# A minibinder on the strands and loops of a META domain

The surface covered in this study belongs to a bacterial META domain-containing protein. It is made largely of β-strands and adjoining loops, with aliphatic and aromatic side chains set among charged ones and backbone groups open to hydrogen bonding.

Target sequence: MKKSLILLSVLAFFGCANTNNVEVAKEVKKLENKEYKISKIIVKDTNKEYSNSSNWSLIIEDNKLGMFVGCNRIFSAIKQENNNIYYENPASTKMMCPNQVMEVENAVASSLTSMQIIENGLENDKVKIIFE

Starting sequence of the 93-residue binder: MSDEELDKLFEKYIKQAKNGFDVFKGLRKMPPGAPPGAYLESIENPGKPKTIDEVIEDNKENLELILDSDKEMKRHAKRLIKFLEKKRKELNQ

Predicted complex (target, then binder):
């Protein structure tokens, strides 16, 4: 009984491992080395939309990202792979600002693990960042 | 802000700790309104107690995260590292 399952798992390895890699050339999305102005941030936990009120920006410089969403300056090393940005060692300044500013910044700061690169922004399960 | 103004600001932060050595325990919990770039703290591991050596190393690592285009933040961070290294030497005498 248990030995027959080995045959099925071998067939699954053949079919599943390579399918997604065939499409890499079609959908390689990367952010360019420039300043992206942020127009909106949607915080998914609260379904609240926050509009840019203070020169929100996201800057890419090779393997570094800088972000400003109203209060603190946020920095991270990054890798861009498979239509995603991966954040490595994110850090920020530690100012306290009015609650409405801190709400969006705290949501963004807590979301800095990885994000999918989408047509006009960045998105994960916690936030959607929309560029101008 | 000039380097002299930054040094005076950093001295003010040290004096605001309960004793001159508690500033390193308090770097994770900066007072409201602290100037931008005075302290960079890891988002993933905030708020743990740190030795002066750990604080210096953290700031050197954080310096590498600052965008090359953000020259004022880089200058500020470099000045803080120099200030902390001077304080470490004073503590070790």

All structures and binding effects here are computed, so however plausible they look, none has been measured.

At the start, binder residues 40 to 44 run beside target residues 90 to 94. A second binder segment, from 64 to 70, crosses the region around target Glu61, Lys64 and Phe75. Each variant is made from, and compared with, the template, meaning the best design so far.

## L40I and L67P

With L40I and L67P, predicted affinity is lower. Binder Leu40, in a strand, rests against target Phe75, Ser92 and Thr93, whereas isoleucine only grazes the area. Loop residue Leu67 lies across target Ile59, Glu61, Lys64, Leu65, Gly66 and Phe75. Proline gives up Lys64 and Leu65, and the backbone hydrogen bond from binder Ile66 to target Lys64 disappears. Proline's rigid ring may suit this loop badly, though either edit could contribute.

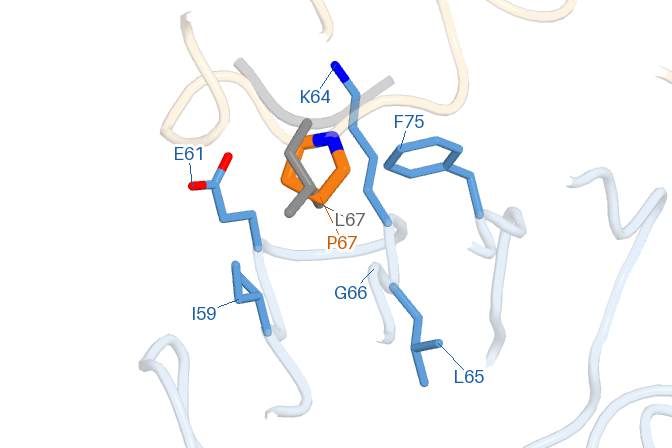
L67P near target Ile59, Glu61, Lys64 and Phe75, with the old side chain gray, the new one orange and target residues blue. Dashes in these pictures mark polar contacts in a single prediction; the description keeps to bonds found in a majority of the models.

## S42D, I43Y and L67P

The variant carrying S42D, I43Y and L67P comes out far behind in the prediction, with no reliable placement on the target. In the template, strand residue Ser42 skims target Pro90 and Ala91, while Ile43 forms a backbone hydrogen bond with Pro90 and nestles against Ala91, Ser92 and Ala109. Tyrosine may be too bulky there, but the added charge and the proline are also suspects.

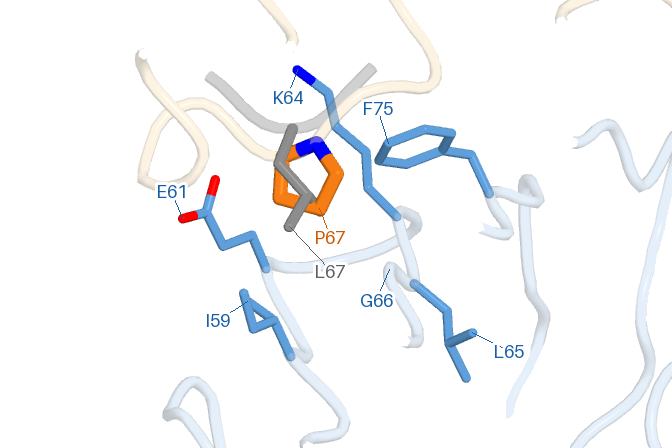
L67P among target Ile59, Glu61, Lys64, Leu65, Gly66 and Phe75.

## E41L and E64K

E41L with E64K gives a poorer predicted binder, whose position is uncertain. The template's Glu41 pairs its backbone with target Ser92 and lies against Lys94; Glu64, in the third helix, hydrogen-bonds through backbone to target Lys64. Both edits remove an acid near a target lysine, so less favorable electrostatics is a plausible cause.

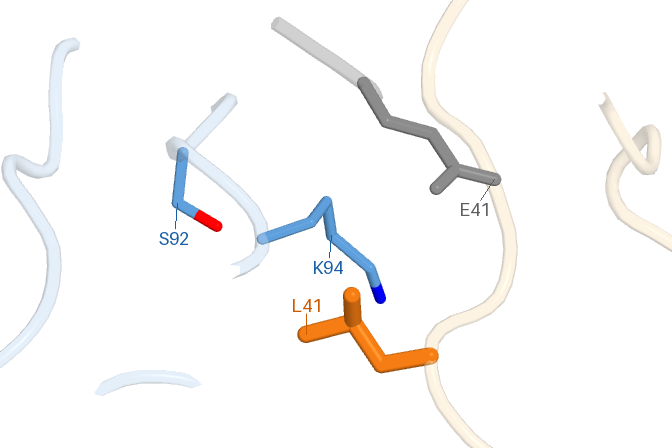
E41L beside target Ser92 and Lys94, with the variant laid onto the template's pose.

## G33R and L65M

Predicted affinity is far lower after G33R and L65M, and no dependable complex emerges. Binder Leu65, in the third helix, originally touches target Ser76 and Ala77. Gly33 has no lasting target contact, although glycine can allow loop shapes that other residues resist.

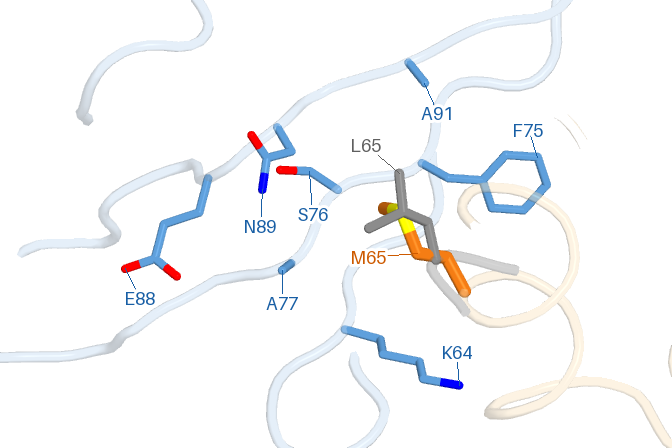
L65M near target Phe75, Ser76, Ala77 and Asn89, superposed on the template's pose.

## I43M and L65M

Combining I43M and L65M leaves predicted affinity about the same. Met43 loses isoleucine's hold around target Pro90, including the backbone bond, while Met65 keeps Ser76 and Ala77 and adds Phe75 and Asn89. Gain and loss may cancel. Methionine's acceptance at 65 here points toward G33R as the trouble in the preceding variant.

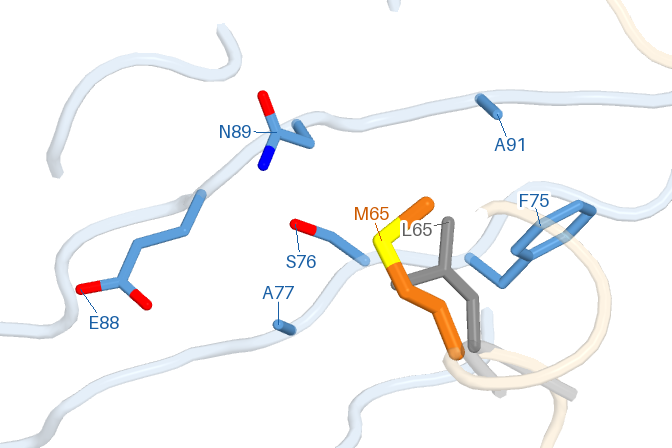
L65M with target Phe75, Ser76, Ala77 and Asn89.

## G37Q and L65Y

The pair G37Q and L65Y comes out behind in the prediction, without a convincing binding mode. The template's loop residue Gly37 only brushes target Thr93. Glutamine might strain that loop, or a rigid tyrosine ring might fit poorly where leucine meets target Ser76 and Ala77.

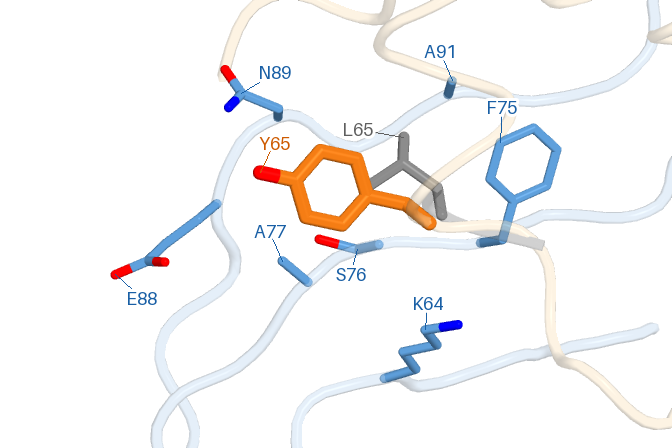
L65Y near target Lys64, Phe75, Ser76 and Ala77.

## E41L and L65R

E41L and L65R make a far poorer predicted binder that cannot be placed with confidence. The acid beside target Lys94 is again removed, and a long cation replaces the leucine near target Ala77. As with E41L and E64K, the binder becomes more positive opposite a lysine-bearing surface, which may be unfavorable.

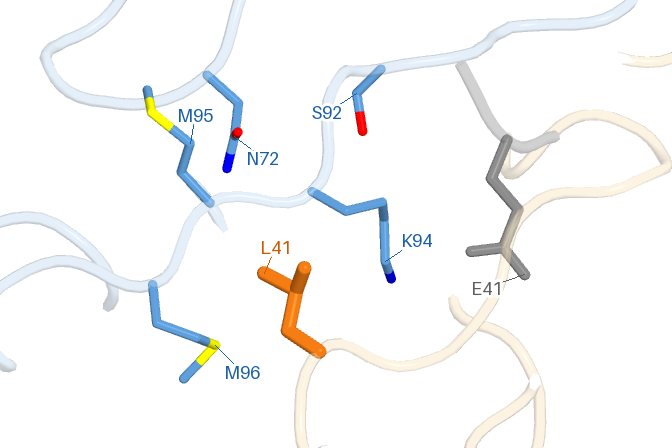
E41L near target Ser92, Lys94 and Met95, overlaid on the template's pose.

## I66Q and D68K

With I66Q and D68K, the variant falls far behind in the prediction and has no settled position. In the template's loop, Ile66 leans on target Phe75, and Asp68 forms a salt bridge with target Lys64. Asp68 also sits near the like-charged target Glu61, to which it makes a backbone hydrogen bond. Lysine could relieve that repulsion but would oppose Lys64, while glutamine offers Phe75 a less hydrophobic partner.

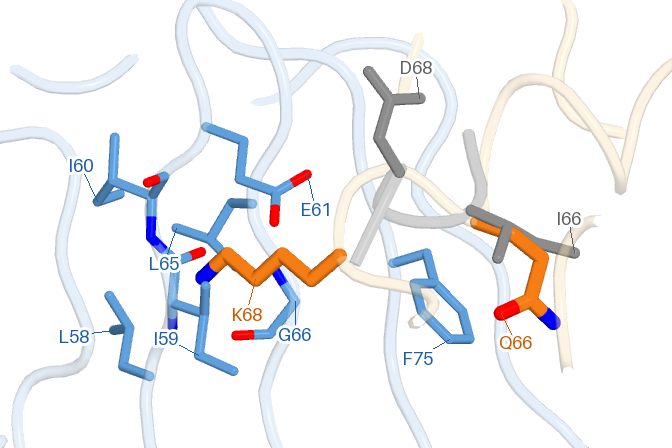
I66Q and D68K near target Ile59, Glu61 and Phe75, set onto the template's pose.

## G33M and D70P

G33M together with D70P yields far lower predicted affinity and no trustworthy arrangement. Proline cannot reproduce the salt bridge between binder Asp70 and target Arg73, and it restricts the loop backbone. Losing the flexibility of Gly33 may add to the cost.

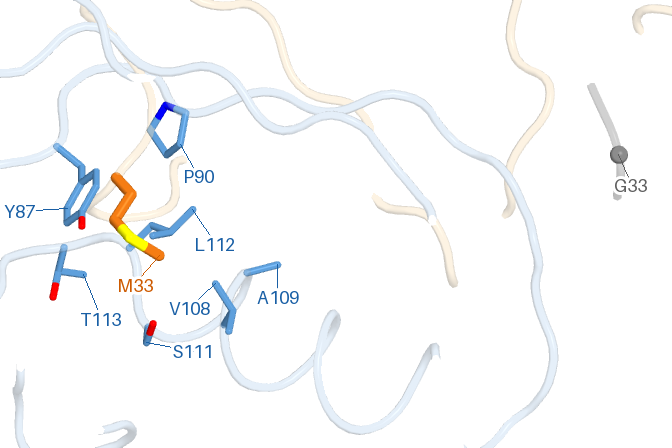
G33M near target Tyr87, Pro90, Ala109 and Leu112, with the variant placed on the template's pose.

## P32V, L40E and L67F

The edits P32V, L40E and L67F produce a far poorer predicted binder, with its docking unresolved. The template's Pro32 merely grazes target Met96, so the other edits are likelier causes. Glutamate puts charge where Leu40 meets target Phe75, and phenylalanine may overfill the site of Leu67.

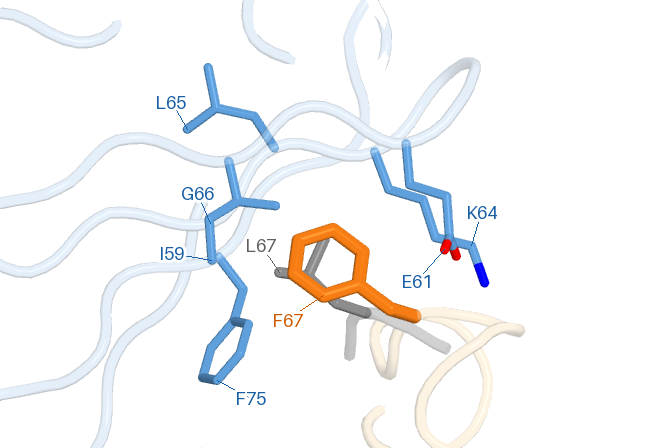
L67F beside target Ile59, Glu61, Lys64 and Phe75.

## R28Q and D68R

After R28Q and D68R, predicted affinity is far lower and the binder's placement is doubtful. Arg28, in the second helix, has only marginal contact with target Lys94. Arginine at 68 replaces the salt-bridge partner of target Lys64 with a like charge. Both variants that make this position positive suggest a preference for the acid, though each carries another edit.

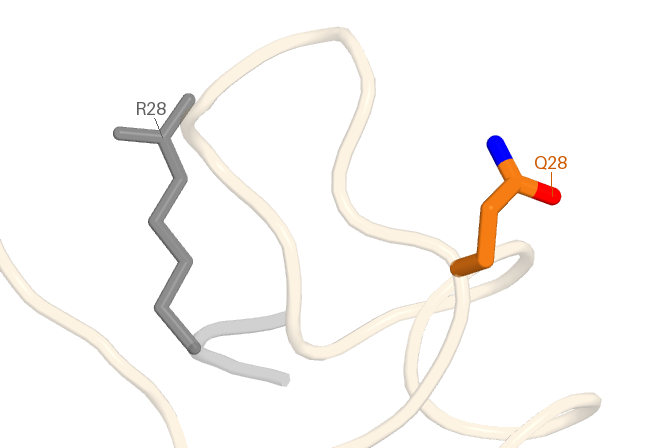
R28Q laid onto the template's pose, with no target residue close enough to be drawn.

## G33I and L67S

G33I plus L67S comes out far behind in the prediction, lacking any well-defined complex. Small, polar serine probably cannot cover the patch around target Ile59 and Leu65 as leucine does. Binder Gly33 is also replaced again, so the effects cannot be separated.

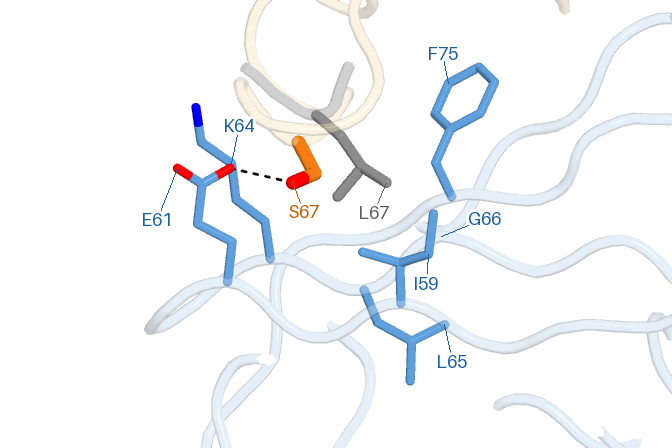
L67S with target Ile59, Lys64, Leu65 and Phe75.

## F24Y, E64D and M73L

The variant with F24Y, E64D and M73L is a better predicted binder and becomes the template. Position 24, in the second helix, makes no persistent target contact with either ring. Asp64 retains the backbone hydrogen bond to target Lys64, and Leu73, in the fourth helix, meets target Arg73 and Phe75 as methionine did. These unchanged contacts do not explain the gain, although less flexible side chains at 64 and 73 might help.

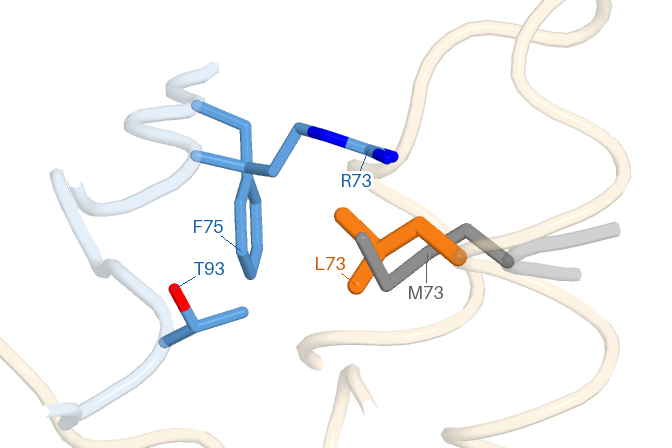
M73L beside target Arg73, Phe75 and Thr93.

## E44M, L65F and I66L

On the new template, E44M, L65F and I66L lower the predicted affinity. Met44 still touches target Pro90, and Leu66 preserves its predecessor's contacts with Lys64 and Phe75. Binder Leu65 reaches both Phe75 and Ala77 in this template, but phenylalanine keeps only Ala77. The binder shifts, parting Leu40 from target Phe75 and Thr93 and breaking the backbone bond between Glu41 and target Ser92. The bulky ring may be what displaces it.

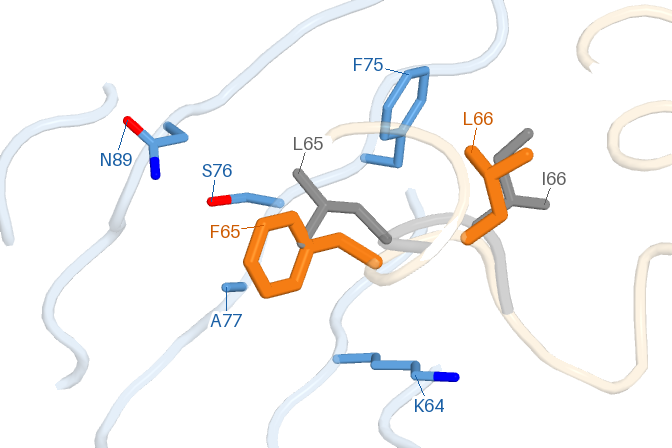
L65F and I66L near target Lys64, Phe75 and Ala77.

## L40I and L65N

L40I with L65N comes out ahead in the prediction, and both edits are carried forward. Ile40 maintains leucine's contacts with target Phe75 and Thr93, and Asn65 those with Phe75 and Ala77. Nearby, binder Glu61 gains a hydrogen bond and close contact with target Asn89, perhaps because compact asparagine lets the helix settle. Isoleucine's acceptance here casts more suspicion on L67P in the first variant, although the background differs.

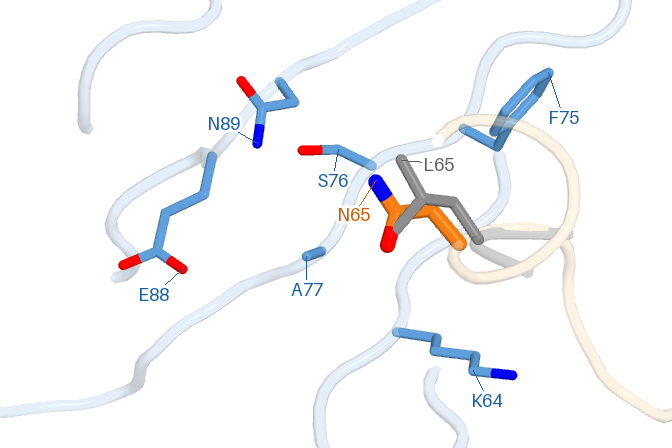
L65N near target Phe75, Ala77, Glu88 and Asn89.

## P31Y and P49E

Predicted affinity is far higher with P31Y and P49E, giving a new template. In a binder loop, Pro31 has no steady partner, whereas Tyr31 reaches target Met95. Aromatic rings pair well with methionine's polarizable side chain, and this contact plausibly outweighs binder Ile43's lost contact with target Ser92. Position 49 makes no regular target contact before or after, but an indirect contribution from glutamate remains possible.

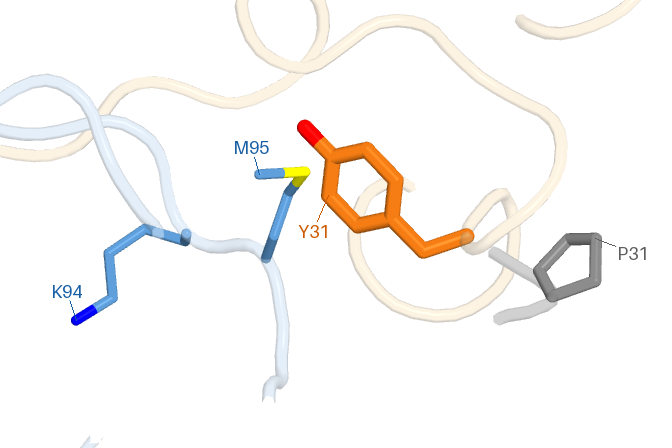
P31Y beside target Lys94 and Met95, with the earlier binder laid onto the new pose.

## I40T and I43V

I40T and I43V result in a far poorer predicted binder. Thr40 still meets target Phe75 and Thr93 and adds Ser92, but brings a hydroxyl to a hydrophobic contact. Val43 keeps the backbone bond to target Pro90 yet no longer reaches Ala109. Reduced nonpolar burial is a likely cause. Since Met43 lost more contacts in a variant that held level, the missing Ala109 contact may not be the whole explanation.

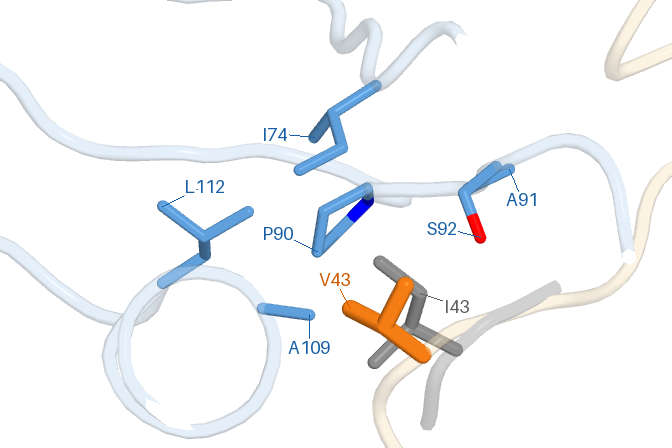
I43V with target Pro90, Ala91, Ala109 and Leu112.

## E61Y, N62V and L67R

Together, E61Y, N62V and L67R come out far behind in the prediction, with no credible docked structure. In the template's third helix, Glu61 hydrogen-bonds to target Asn89, and Asn62 lies against target Phe75 and Ala91. The edits replace both polar groups and put a positive charge in Leu67's largely nonpolar site beside target Lys64. Any of these could be costly.

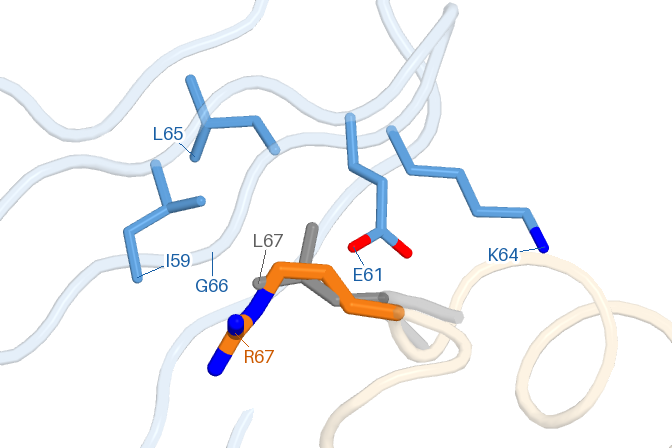
L67R near target Ile59, Glu61, Lys64, Leu65 and Gly66.

## The resulting design

The best design carries F24Y, P31Y, L40I, P49E, E64D, L65N and M73L. It is a far better predicted binder than the start, with a confidently modelled interface.

Final sequence: MSDEELDKLFEKYIKQAKNGFDVYKGLRKMYPGAPPGAYIESIENPGKEKTIDEVIEDNKENLDNILDSDKELKRHAKRLIKFLEKKRKELNQ

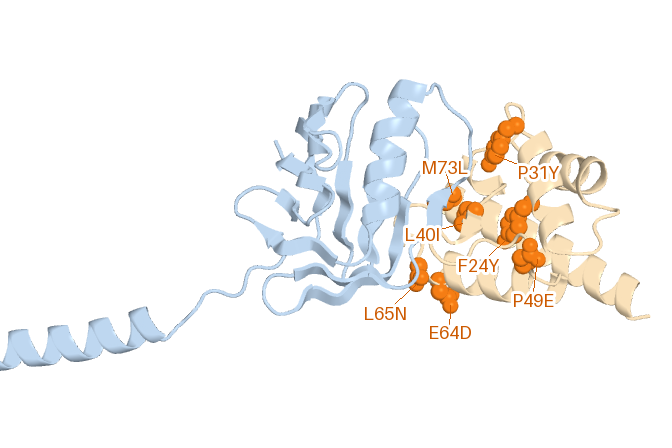
The whole final complex, with the target pale blue, the binder pale orange and side chains that differ from the start as orange spheres.

## What this target wants

The predictions favor backbone pairing from binder Tyr39, Glu41 and Ile43 to target Lys94, Ser92 and Pro90, supported by nonpolar side chains. Binder position 40 suits isoleucine or leucine against target Phe75, and isoleucine at 43 reaches Ala109. An aromatic residue at 31 extends the interface to target Met95.

In the second segment, they favor leucine at binder position 67 over target Ile59 and Leu65, and aliphatic residues at 66 and 73 against Phe75. Binder Asp68 and Asp70 supply acids for target Lys64 and Arg73, while binder Ser69 and Glu61 hydrogen-bond to target Glu61 and Asn89, respectively. Position 65 accepts asparagine, leucine or methionine.

The predictions discourage replacing Leu67 or Gly33, making position 40 polar, putting a ring or arginine at 65, and removing the acids at 41, 64, 68 or 70. Because every variant combines edits, these preferences are inferences from patterns across variants.